Reshaping a nanobody against an acyl-CoA thioesterase

The target is an acyl-CoA thioesterase from Sporolactobacillaceae: MSSLTTVQVRFSETDAIGHVNNVSYFIYLEQARVDFIKSLQADREHPDLFLAVVSMTCDFIRQAFFDQVLIIETTVTDIGGKSFTLKHTMKEKQTDDTIAVGQSVVVLLDREKNKAVPLNAGWKEKLRCHQE

The starting binder is a nanobody, numbered sequentially along its chain: EVQLVESGGGLVQAGESLRLSCAASGSISSINAVGWYRQPPGKQREGVAAISSRGSIAYAESVKGRFAISKANAKNTVYLQMNSLRPEDTAVYYCKVETYRSGYWGQGTQVTVSS

Modelled complex:
């Protein structure tokens, strides 16, 4: 099962009507990651645990332009002991052309201990539901 | 093979209006958007207004409420109505046509707003 995020490319994310600058792609990937985390309906009642991104990458395949609509599919590609990896596949809605492919590595942190902690069985179960 | 020609620039006093036109010669397929840019003296070129092939319109914050972009499809022409002009609007104004494969620029038209 995958999470979908819709982004409309805006005037400010381009040189007016030109192509999207590289920094903006990471903003779109951030939105996709946020949407994915929300879709997990993770237990928010553990105030000392939170998710942190420790690595992000983006492969730019085609340019995107003002007023295009992009669809980002987010899936889990790896589940580790304390981390998981997301793949973000970004396509132009109208043409289905692949625009970019990104990756996010996410860890579960304990705020009190300031260190990564193991993903429990509940977390792993939810992540497997979104695994490729 | 595609040429864009801007017109309508000139010298005006603050508070007055101008209407710029951008006419395309030749055939342009797969247009995504048409836009207006400006280059103030000694500054980098900046986007001013855009209209997409889907009809979405956007403006830079500095011109919202004063400028209006429109198109006349039958004439292959895009307009920029500039109202309530200020000295800081002084710039060379360029139109651009963006396709998914390439961009086409006009030669520019000077707009000078005196106080």
């Amino acid at each position: 099962m995958s999470s979908l995020t819709t982004v409309q490319v805006r005037f400010s994310e381009t040189d007016a009507i030109g192509h999207v600058n590289n920094v903006s792609y990471f903003i779109y990937l951030e939105q996709a990651r946020v949407d994915f985390i929300k879709s997990l309906q993770a237990d928010r009642e553990h105030p000392d645990l939170f998710l942190a991104v420790v690595s992000m990458t983006c492969d730019f395949i085609r340019q995107a332009f003002f007023d295009q609509v992009l669809i980002i599919e987010t899936t889990v590609t790896d589940i580790g002991g304390k981390s998981f990896t997301l793949k973000h596949t970004m396509k132009e809605k109208q043409t289905d052309d692949t625009i970019a492919v990104g990756q996010s590595v996410v860890v579960l942190l304990d705020r009190e201990k300031n260190k990564a902690v193991p993903l429990n069985a509940g977390w792993k179960e939810k992540l497997r539901c979104h695994q490729e | 093979e595609v040429q864009l020609v801007e017109s309508g620039g000139g010298l005006v006093q603050a508070g007055e209006s101008l209407r710029l036109s951008c006419a395309a010669s030749g055939s342009i397929s797969s247009i995504n958007a048409v836009g207006w840019y400006r280059q103030p003296p000694g500054k980098q070129r900046e986007g001013v207004a855009a209209i997409s092939s889907r009809g979405s319109i956007a403006y830079a914050e500095s011109v919202k409420g004063r400028f209006a972009i429109s198109k006349a499809n039958a004439k292959n022409t895009v307009y920029l109505q500039m109202n309530s002009l200020r000295p800081e609007d002084t710039a060379v104004y360029y139109c651009k046509v963006e396709t998914y494969r390439s961009g086409y620029w006009g030669q520019g038209t000077q707009v000078t707003v005196s106080s």

The site includes the target's helical Phe11, loop residues Ala16, Ile17, Phe65 and Phe66, and Asp67 on a strand. The binder's CDR2 loop faces Phe11, Phe66 and Asp67, while CDR1, CDR3 and framework Tyr37 gather around Ile17. Every structure and outcome here comes from computer prediction, with nothing measured. Each round mutates the working design, the best binder so far.

The first round tries G35V, at a CDR1 glycine that grazes the target's Ile17. True or false: predicted affinity rises? False; it falls. No reliable binding arrangement emerges, perhaps because there is little room for a side chain here.

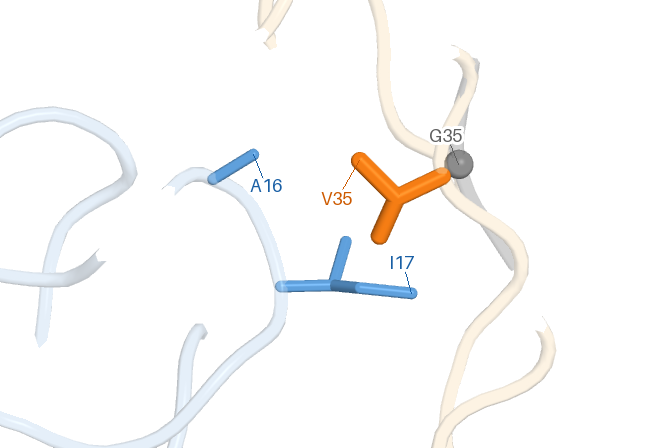
G35V near the target's Ala16 and Ile17, with the old side chain gray, the new one orange and target residues blue. Here and below, any dashes link polar atoms that lie close in one sampled model; the discussion ignores those that don't recur across predictions.

G35Q alters the same glycine, and A50V enlarges a CDR2 alanine resting on the target's Phe11 and Phe66. This variant should bind better: agree or disagree? Disagree; it is predicted to bind worse, and its placement is uncertain. Crowding at position 35 would fit, though either mutation could be responsible.

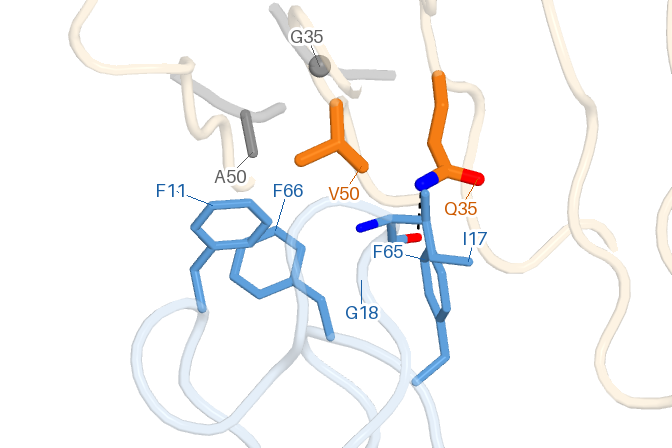
A50V and G35Q with the target's Phe11, Ile17, Phe65 and Phe66.

A33P replaces a CDR1 alanine lying against the target's Ile17, and S52T a CDR2 serine hydrogen-bonded to its Asp67. Is this a stronger or a weaker candidate? Weaker, the prediction suggests, with no dependable pose. Proline may strain the loop, or threonine's methyl may disturb the hydrogen bond.

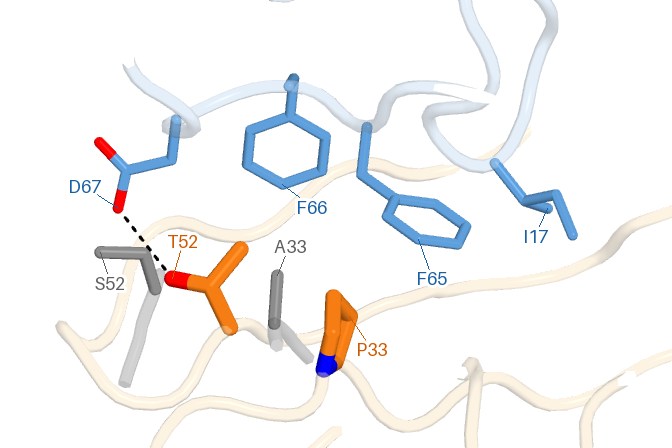
S52T and A33P with the target's Ile17, Phe65, Phe66 and Asp67.

G35K returns to the glycine, while S56D replaces another CDR2 serine bonded to the target's Asp67. Is there any binding benefit? None; the pair is a large predicted liability, without a credible pose. Lysine may not fit, and aspartate would likely repel Asp67.

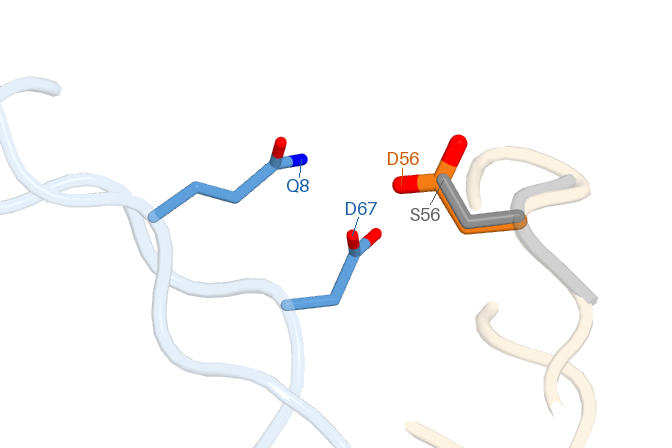
S56D beside the target's Gln8 and Asp67.

A33T and G35E change two CDR1 residues touching the target's Ile17. Would one anticipate poorer binding? Yes, weaker binding is predicted, and the pose is unresolved. Every variant that replaces Gly35 has lost ground, suggesting a tight space, although only valine was tried alone.

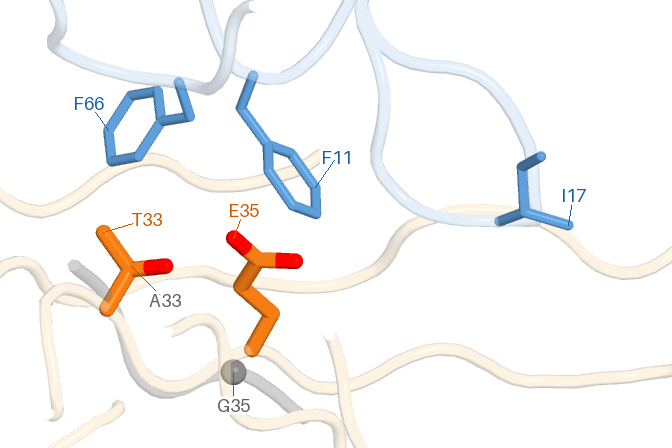
A33T and G35E with the target's Phe11, Ile17 and Phe66.

I57T in CDR2 and S102T in CDR3 alter residues with no steady hold on the target. True or false: predicted affinity improves? True, and both join the working design. Thr102 brushes the target's Phe65, Thr57 makes no lasting contact, and the binder's Ser56 loses its hydrogen bond to Asp67. These contacts do not explain the gain.

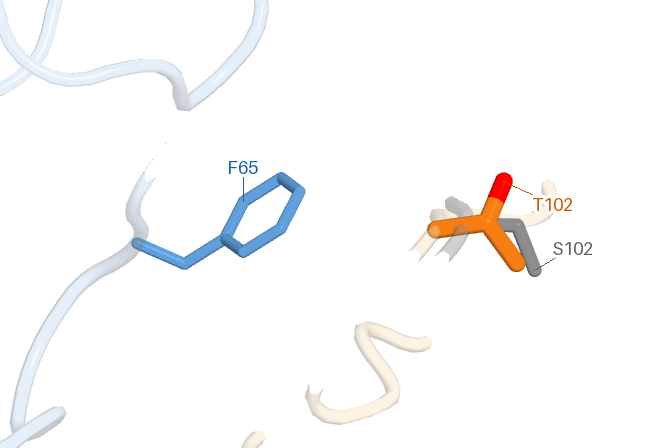
S102T beside the target's Phe65.

S52R replaces the serine bonded to the target's Asp67. Y100E replaces a CDR3 tyrosine that now lies against the target's Gln94 and Thr95 and forms a backbone hydrogen bond to Gln68. This makes a better binder: agree or disagree? Disagree; it is predicted to bind far worse, with no trustworthy pose. Arginine may be too long despite its complementary charge, or the tyrosine ring may be missed.

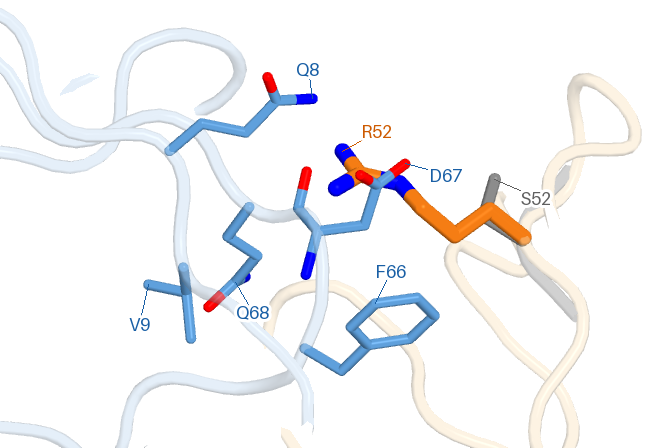
S52R with the target's Gln8, Phe66, Asp67 and Gln68.

E98F puts an aromatic ring in place of a CDR3 glutamate resting on the target's Phe65. Is the candidate stronger or weaker? Much weaker, by prediction. No convincing pose forms, so the ring may not be accommodated in this version of the binder.

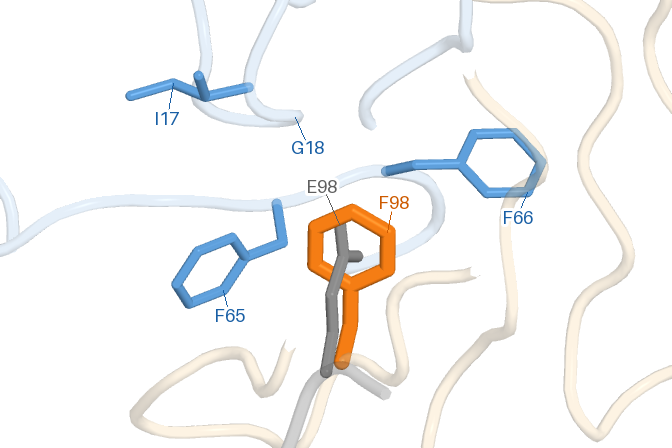
E98F with the target's Ile17, Gly18, Phe65 and Phe66.

A33I enlarges an alanine now grazing the target's Phe66, and Y100N removes the ring lying on its Gln94 and Thr95. Does binding benefit? No, the predicted loss is large and the pose unsettled. Added bulk at 33 or lost packing at 100 could each account for it.

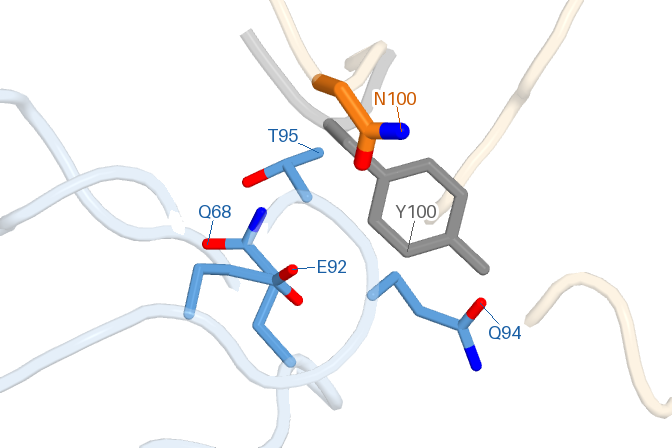
Y100N with the target's Gln68, Glu92, Gln94 and Thr95.

N32G removes a CDR1 side chain at a position hydrogen-bonded to the backbone of the target's Phe66, while A50V again enlarges the alanine on Phe11 and Phe66. Would one anticipate poorer binding? No; better binding is predicted, and both mutations are kept. Gly32 skims the target's Phe65, and Val50 holds both rings. The binder's Ala33, Tyr37 and Ser52 gain packing on Phe65, Ile17 and Phe66 respectively, while its Tyr100 loses the Gln68 bond and its Arg101 leaves Thr95. The binder seems to settle toward the hydrophobic residues, though neither mutation can be credited alone.

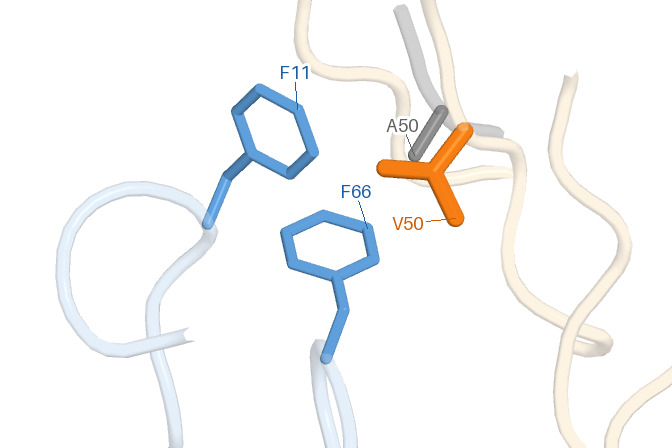
A50V against the target's Phe11 and Phe66.

E98F is tried on this new background, where the glutamate still rests on the target's Phe65. True or false: predicted affinity goes up? True, and the working design takes it on. Phe98 lies against the target's Gly18, His19 and Phe65, while the binder's Tyr100 releases Gln94. Only N32G and A50V separate this from the earlier attempt, so they probably position the binder to make room for the ring.

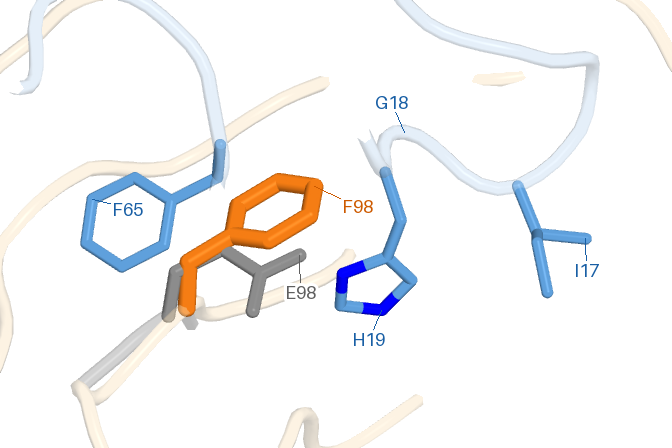
E98F with the target's Ile17, Gly18, His19 and Phe65.

F98K swaps the ring on the target's Gly18, His19 and Phe65 for a positively charged chain. The result should bind better: agree or disagree? Disagree; predicted binding is far worse, with no clear placement. Lysine probably cannot replace the flat packing surface, and its charge may be costly to bury.

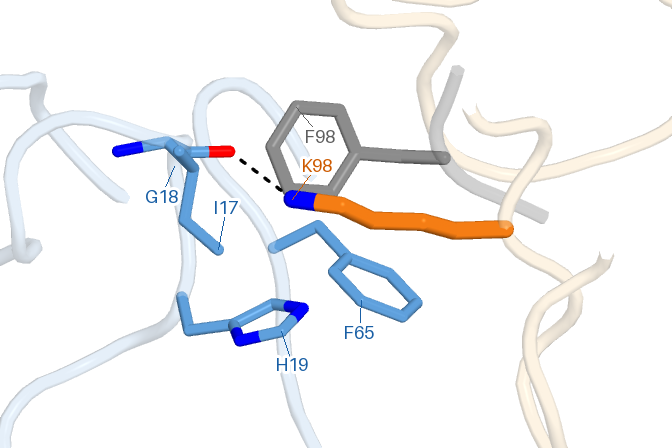
F98K with the target's Ile17, Gly18, His19 and Phe65.

In CDR2, A58D changes an alanine against the target's Phe11 and Phe66, and Y59V a tyrosine grazing Phe11. Is this candidate stronger or weaker? Neither; it is predicted to be about equivalent, so the working design stands. Both positions keep their contacts, and the aspartate's charge may stay exposed to water.

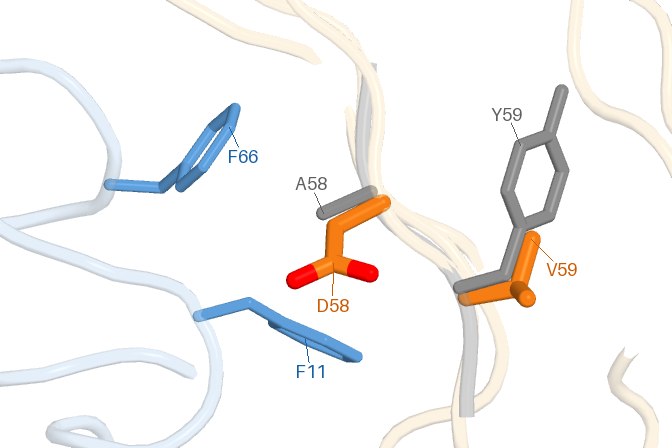
A58D and Y59V with the target's Phe11 and Phe66.

S53N changes a CDR2 serine with no steady target contact, and Y59V again trims the tyrosine beside the target's Phe11. Is there any benefit? The prediction shows neither benefit nor harm, and neither mutation is kept. Asn53 stays unengaged and Val59 just reaches Phe11, suggesting that both are peripheral.

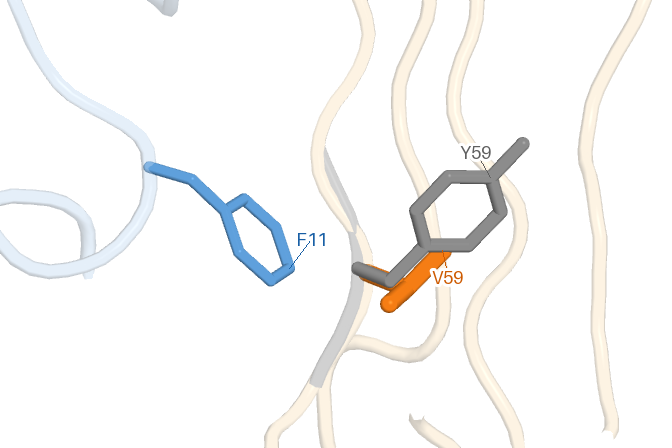
Y59V beside the target's Phe11.

G32I adds a branched side chain where glycine skims the target's Phe65. Would one anticipate poorer binding? Yes, much weaker binding is predicted, without a reliable pose. The loop may need glycine's flexibility or its small size.

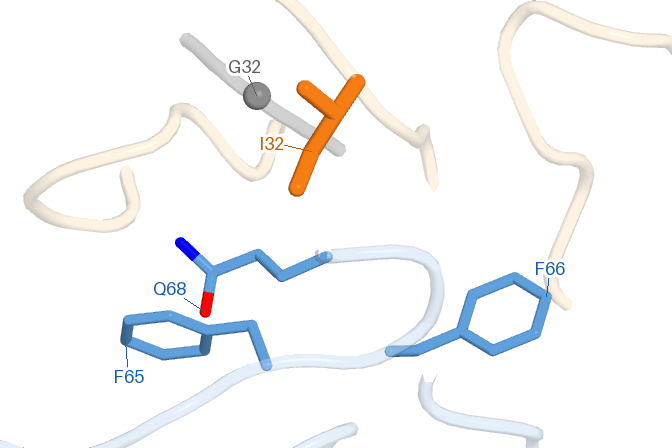
G32I with the target's Phe65, Phe66 and Gln68.

G32E puts an acid at that same spot, and T57S shortens a threonine now brushing the target's Phe66. True or false: predicted affinity rises? False; it drops sharply, and the pose is uncertain. As with isoleucine, a side chain at 32 may obstruct the fit, though T57S could contribute.

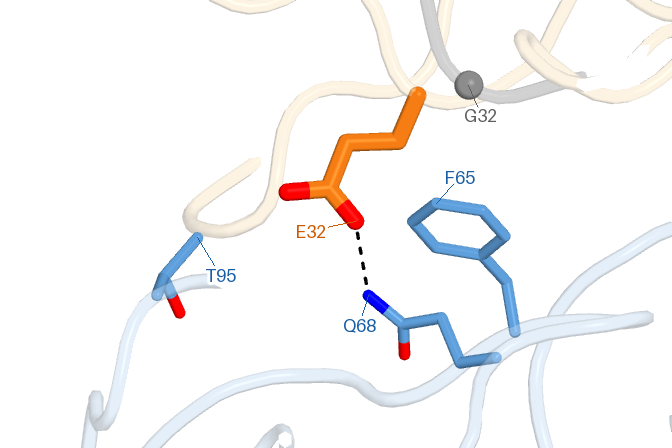
G32E with the target's Phe65, Gln68 and Thr95.

The best design carries N32G, A50V, I57T, E98F and S102T. It is predicted to bind far better than the start, with moderate confidence in its modelled interface: EVQLVESGGGLVQAGESLRLSCAASGSISSIGAVGWYRQPPGKQREGVAVISSRGSTAYAESVKGRFAISKANAKNTVYLQMNSLRPEDTAVYYCKVFTYRTGYWGQGTQVTVSS

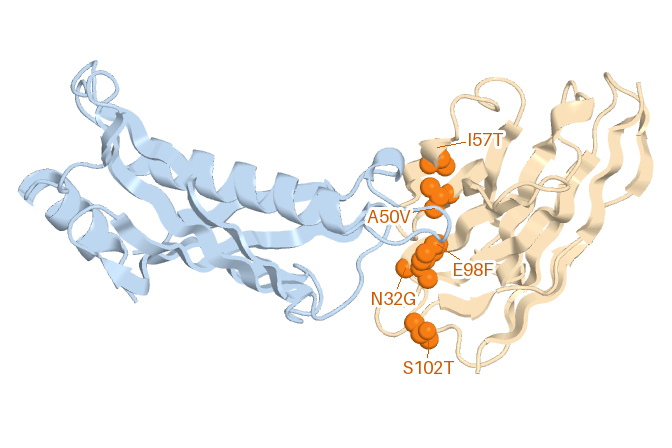
The final complex, with the target pale blue, the binder pale orange and side chains that differ from the start as orange spheres.

For this target, the predictions favor close hydrophobic packing flanked by polar contacts. The binder's compact Val50 and Ala58 cover the target's Phe11 and Phe66. Its Tyr37 lies on the target's Ala16, Ile17 and Gly18, and its Trp105 on Ile17. The binder's Ala33 meets the target's Phe65, as does an aromatic ring at 98, which also covers Gly18 and His19 but is favored only with Gly32 and Val50 in place.

The target's Asp67 takes hydrogen bonds from the binder's Ser52 and Ser56 and a salt bridge from its Arg54. The binder's Lys96 bonds to the target's His19 and the backbone of Ile17.

The predictions favor keeping glycine at binder positions 32 and 35 and avoiding lysine at 98. More tentatively, since these were tried only in pairs, they argue against bulk at 33 or 52, an acid at 56, and losing the tyrosine at 100. Positions 53, 58 and 59 appear more forgiving.